Client: The target is a ChrR-like cupin domain-containing protein from Bacillales. Its site mixes backbone groups available for hydrogen bonding with greasy side chains and acidic glutamates. How does a nanobody satisfy them all?

Target: MKQQHFISKIGDRQWKKGVFHNSEYQPLWKERTEKSRTEAFIVKLNPGGFIPVHNHPGREYAYVLEGRMLAGGEPMEQGDFLTAGPGELHDIRTDTGVIFFIVIEEPIEIVEDSDD

Starting nanobody: DVQLVESGGGLVQPGGSLRLSCAASGFTDSTAATGWFRQAPGKEREFIGAIFARQFITYYAISERGRFTISRDNSKNTLYLQMNSLRPEDTAVYYCAASERDDLKIFRPENMNYWGQGTLVTVSS

Consultant: Every structure and outcome here is computed, not measured. Numbering runs sequentially along each chain. Binder residues 56, 58 and 60 pair backbone to backbone with target Ile108, Ile110 and Glu112, while the CDR2 and CDR3 loops cover target Val19 and Phe20. Each round is compared with the parent, the best design so far.

Client: What happens with Phe56→Lys and Tyr59→His in the binder's CDR2?

Consultant: The pair is predicted to be strongly deleterious. Phe56 lies against target Arg37, Glu39, Phe41, Ile104, Glu106 and Pro107, and Tyr59 against Ile110 and Glu112. The variant has no reliable placement, so neither replacement can be singled out.

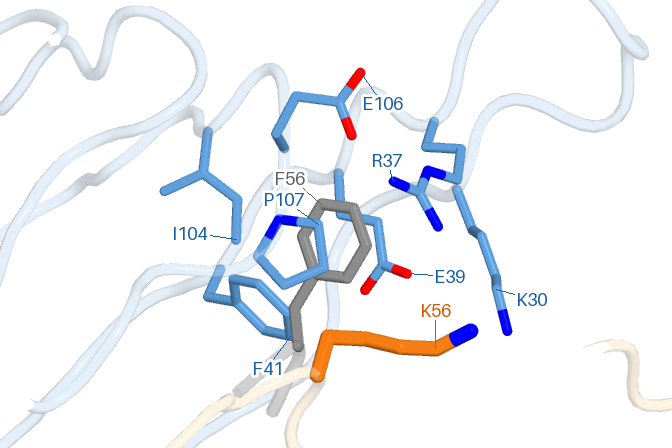
Phe56→Lys near target Glu39, Phe41 and Ile104, with the old side chain gray, the new orange and the target blue. Each close-up shows one of several predicted models, with close polar atoms joined by dashes; the text counts only contacts that most of the models share.

Client: And Phe56→Ser with Ile57→Phe?

Consultant: Also strongly deleterious in the prediction, with no trustworthy binding mode. The parent's Ile57 nestles among target Val19, Phe20, Ile108 and Ile110. Phenylalanine might crowd them, while serine gives up nonpolar surface next door.

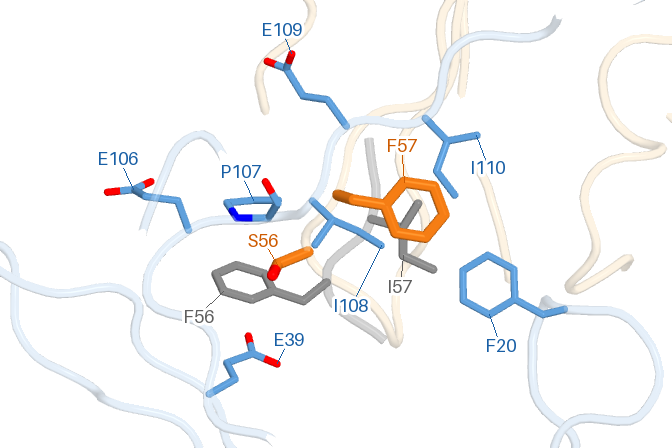
Phe56→Ser and Ile57→Phe, overlaid on the parent's pose near target Phe20, Pro107 and Ile108.

Client: What about Phe56→Tyr alone?

Consultant: It is predicted to be severely deleterious. One added hydroxyl leaves the complex uncertain, suggesting that the patch around target Phe41 and Ile104 tolerates extra length or polarity poorly.

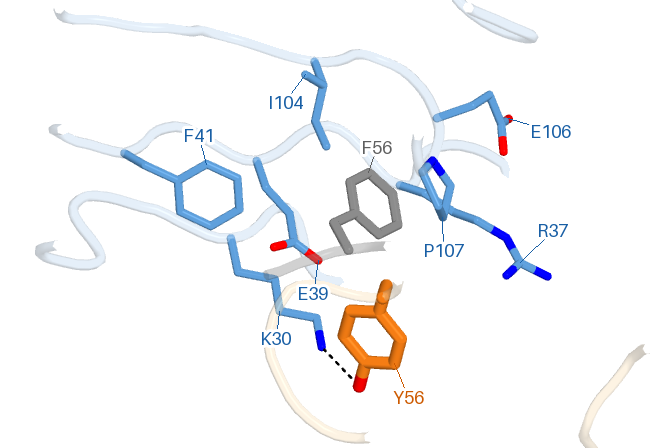
Phe56→Tyr beside target Glu39, Phe41 and Ile104.

Client: How do Ile57→Leu and, in CDR3, Asp102→Ser fare?

Consultant: They are predicted to be neutral, so the parent stays. Leucine keeps target Phe20 and Ile108 but loses Val19 and Ile110. Serine, like aspartate, only grazes target Lys17 through Val19. Binder Gln55 also loses its hydrogen bond to Val19's backbone; the contacts don't explain why these losses are tolerated.

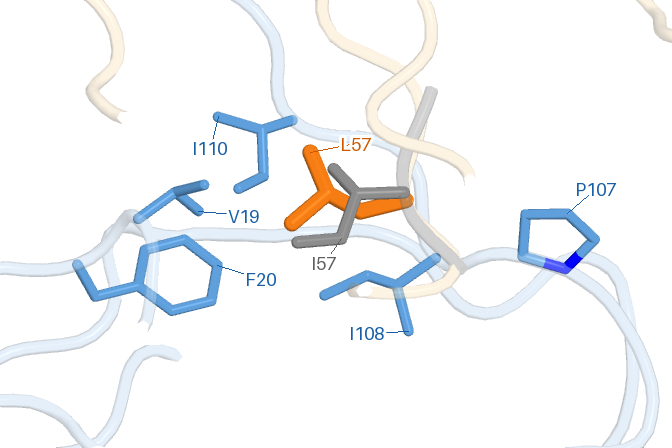
Ile57→Leu among target Val19, Phe20, Ile108 and Ile110.

Client: What does Asp103→Gly do?

Consultant: The predicted effect is strongly deleterious, leaving no dependable pose. This CDR3 aspartate merely brushes target Val19, so direct contact explains little. Glycine may loosen the loop.

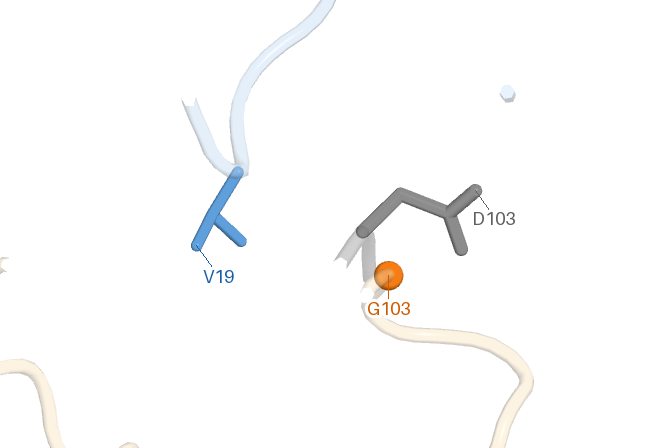
Asp103→Gly near target Val19.

Client: Suppose Ile57→Tyr comes with Tyr59→Leu?

Consultant: That is predicted to be highly deleterious, and the placement is unresolved. Both original residues touch target Ile110. A bulky phenol at 57 may fit badly, or the ring at 59 may be missed.

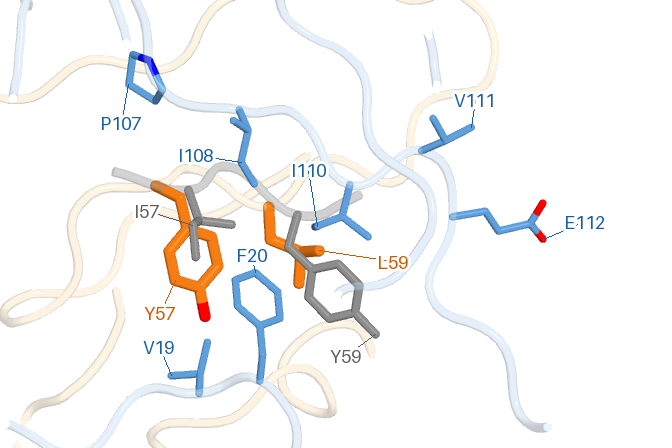
Ile57→Tyr and Tyr59→Leu near target Phe20, Ile110 and Glu112.

Client: And Ile57→Tyr with Asp103→Val?

Consultant: Again the prediction is strongly deleterious, without a credible complex. Tyrosine may crowd target Phe20 and Ile108, but valine also removes an aspartate that already looks sensitive.

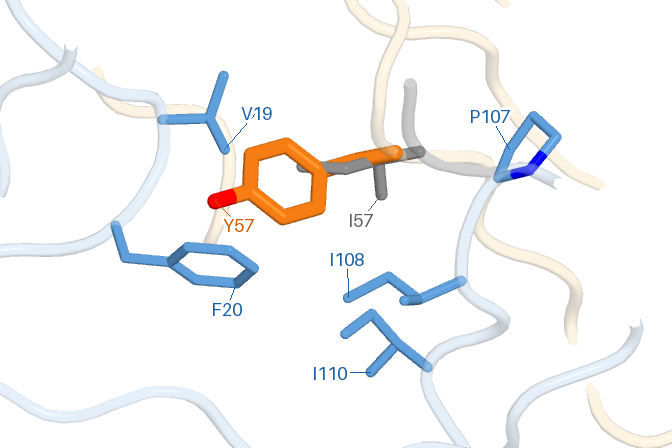
Ile57→Tyr among target Val19, Phe20 and Ile108.

Client: What about Phe56→Pro?

Consultant: Proline is predicted to be strongly beneficial, and this variant becomes the parent. It gives up target Arg37 and Glu106 but keeps Glu39, Phe41, Ile104, Pro107 and the backbone hydrogen bond with Ile108. Proline has no amide hydrogen, yet its carbonyl can still accept a bond. Its compact ring plausibly fits the patch while stiffening CDR2 for strand pairing.

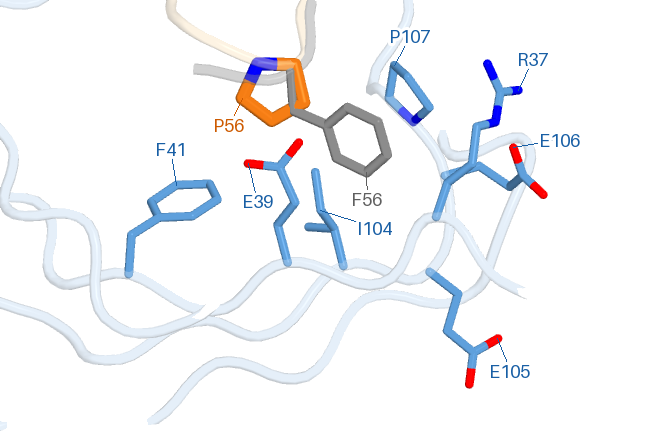
Phe56→Pro beside target Glu39, Phe41, Ile104 and Pro107.

Client: How about Thr58→Ile with Asp102→Asn?

Consultant: Together they are predicted to be beneficial, and both carry forward. Ile58 retains the backbone bonds with target Ile108 and Ile110 and adds nonpolar contact with Pro107. Asn102 sheds a charge while still only skimming target Lys17 through Val19. Either could contribute.

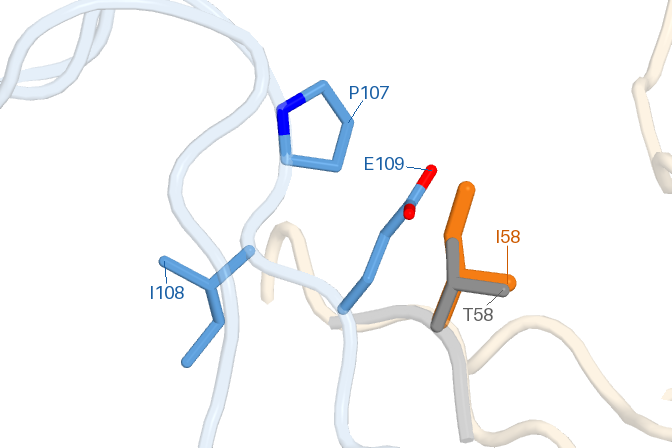
Thr58→Ile alongside target Pro107, Ile108 and Glu109.

Client: And Ile57→Met?

Consultant: That is predicted to be deleterious. Both side chains touch target Val19, Phe20 and Ile108, so the contacts offer no explanation. Isoleucine's branching near the backbone may suit a strand better than flexible methionine.

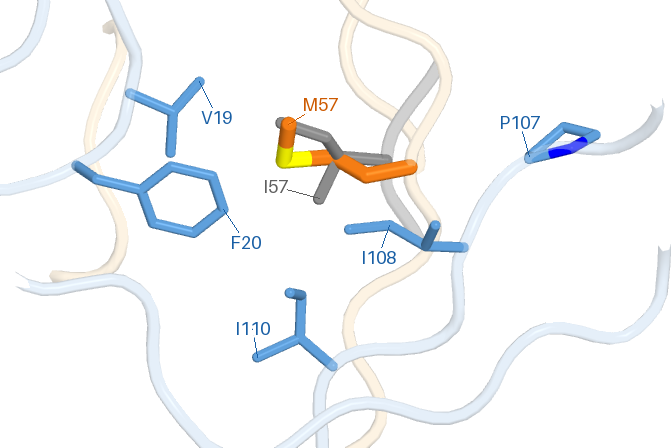
Ile57→Met among target Val19, Phe20 and Ile108.

Client: What does Phe52→Leu do in CDR2?

Consultant: A strongly deleterious effect is predicted. Leucine still meets target Val19, but binder Ile57 loses Val19 and binder Leu104 loses target Pro52, despite gains elsewhere. The broad aromatic ring may organize this hydrophobic cluster.

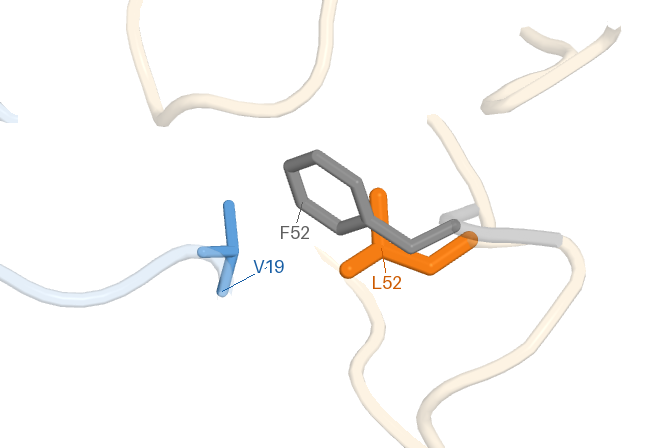
Phe52→Leu beside target Val19.

Client: What of Ala53→Leu with Phe107→Asn?

Consultant: This pair is predicted to be beneficial and joins the parent. In CDR3, Phe107 rests against target Ser114, whereas Asn107 touches and hydrogen-bonds to Glu112, a natural partner for an amide donor. Binder Tyr59, Tyr60 and Ile62 also regain contacts along target Val111 and Glu112. Position 53 in CDR2 makes no lasting contact either way, though an indirect contribution remains possible.

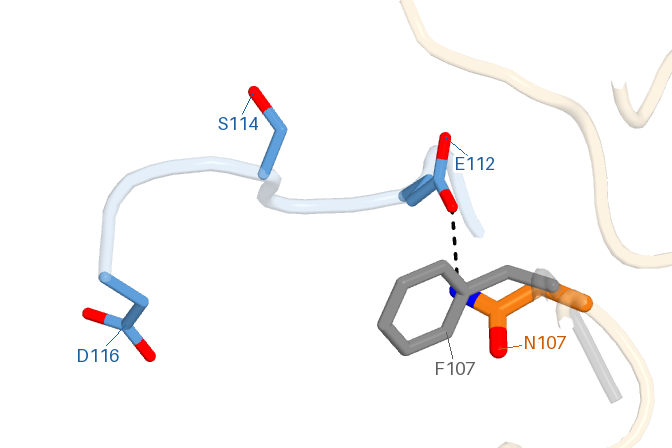
Phe107→Asn near target Glu112 and Ser114.

Client: And Pro56→Gly?

Consultant: Glycine is predicted to be deleterious. Packing against target Glu39, Phe41 and Ile104 disappears, as does the Ile108 backbone bond, leaving a faint touch on Pro107. Binder Gln55 loses its hydrogen bond too. Both proline's surface and its rigidity probably matter.

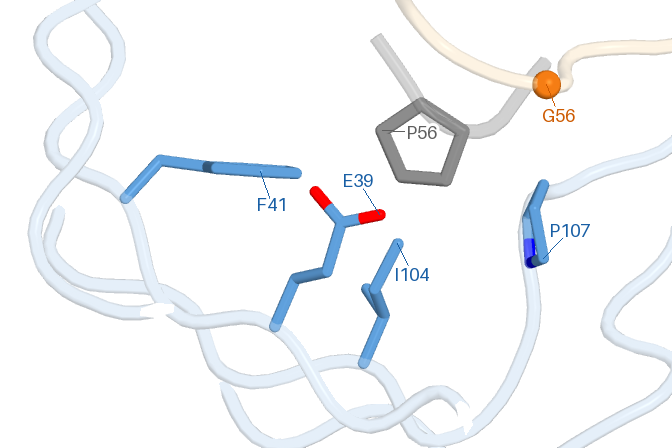
Pro56→Gly near target Phe41, Ile104 and Pro107.

Client: How do Leu104→Trp and Asn107→Ser fare in CDR3?

Consultant: They are predicted to be severely deleterious. Tryptophan keeps target Val19 and Phe20 but trades Pro52 for Ile110. Serine hydrogen-bonds to target Glu112 without asparagine's packing. Binder Asn102 also loses a bond it makes in this parent to target Lys17's backbone. The large indole might displace the loop, but its effect isn't isolated.

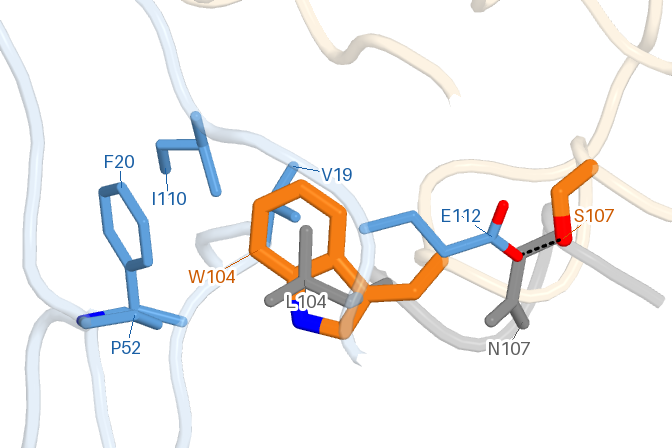
Leu104→Trp and Asn107→Ser near target Phe20, Pro52 and Glu112.

Client: What about Gln55→Val with Tyr59→His?

Consultant: The prediction is deleterious. Valine stays against target Tyr25, but its side chain cannot replace glutamine's hydrogen bond to Val19's backbone. The smaller histidine keeps target Ile110 and loses Glu112. Either loss could matter.

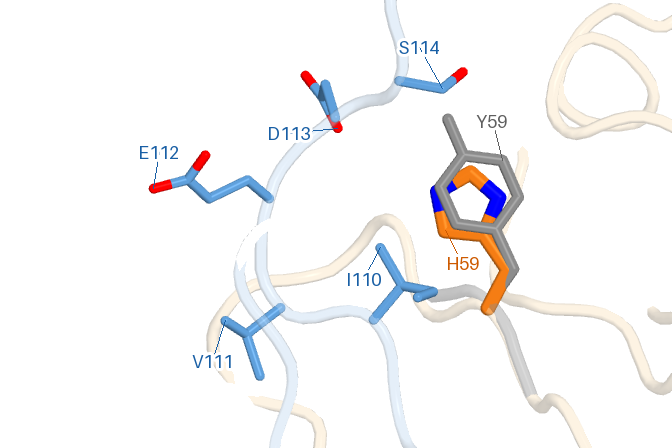
Tyr59→His beside target Ile110 and Glu112.

Client: And Phe52→His with Pro56→Ala?

Consultant: These are predicted to be deleterious as well. Histidine still touches target Val19, though with a more polar ring. Alanine preserves the contact with target Pro107 and the Ile108 backbone bond but no longer reaches Glu39, Phe41 or Ile104. Poorer nonpolar coverage at either spot may be responsible.

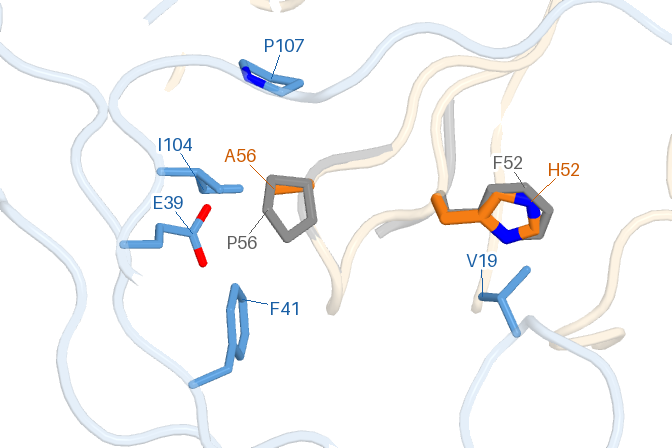
Pro56→Ala and Phe52→His near target Val19, Phe41 and Pro107.

Client: What happens with Asn102→Ser and Leu104→Val?

Consultant: A deleterious result is predicted. Serine loses the bond to target Lys17's backbone. Where leucine covers target Val19, Phe20 and Pro52, valine scarcely reaches Val19 and Ile110. Both replacements may simply be too short.

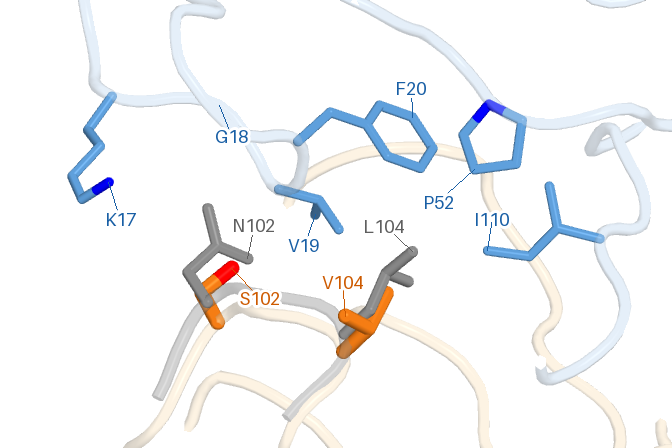
Leu104→Val and Asn102→Ser near target Lys17, Val19, Phe20 and Pro52.

Client: Which design ranks highest overall?

Consultant: The one carrying Ala53→Leu, Phe56→Pro, Thr58→Ile, Asp102→Asn and Phe107→Asn. Together these are predicted to be strongly beneficial relative to the start, and the modelled interface is confident.

Its sequence: DVQLVESGGGLVQPGGSLRLSCAASGFTDSTAATGWFRQAPGKEREFIGAIFLRQPIIYYAISERGRFTISRDNSKNTLYLQMNSLRPEDTAVYYCAASERNDLKINRPENMNYWGQGTLVTVSS

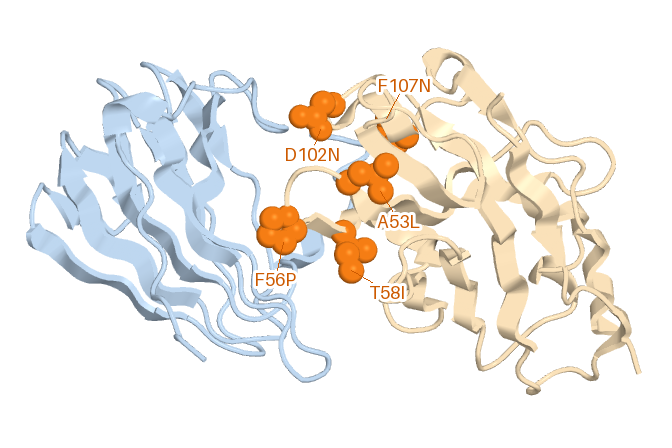
The whole final complex, target pale blue and binder pale orange, with side chains that differ from the start as orange spheres.

Client: So what does this target want from a binder?

Consultant: The predictions favor backbone pairing through binder positions 56, 58 and 60, with framework Ile62 and Arg65 against target Val111. Proline at 56 is the only benefit isolated by a single replacement. Around target Val19 and Phe20, they favor fitted hydrophobic side chains: aromatic Phe52, branched Ile57 and medium-sized Leu104, with Ile58 and Tyr59 lying along the target strand. Binder amides at 55, 102 and 107 supply hydrogen bonds, although their support, like that for 58, 59 and 104, comes from paired replacements.

The predictions disfavor tyrosine or glycine at 56, methionine at 57, leucine at 52 and glycine at 103. Paired rounds also caution against lysine or serine at 56, aromatics at 57, and either enlarging or shortening Leu104.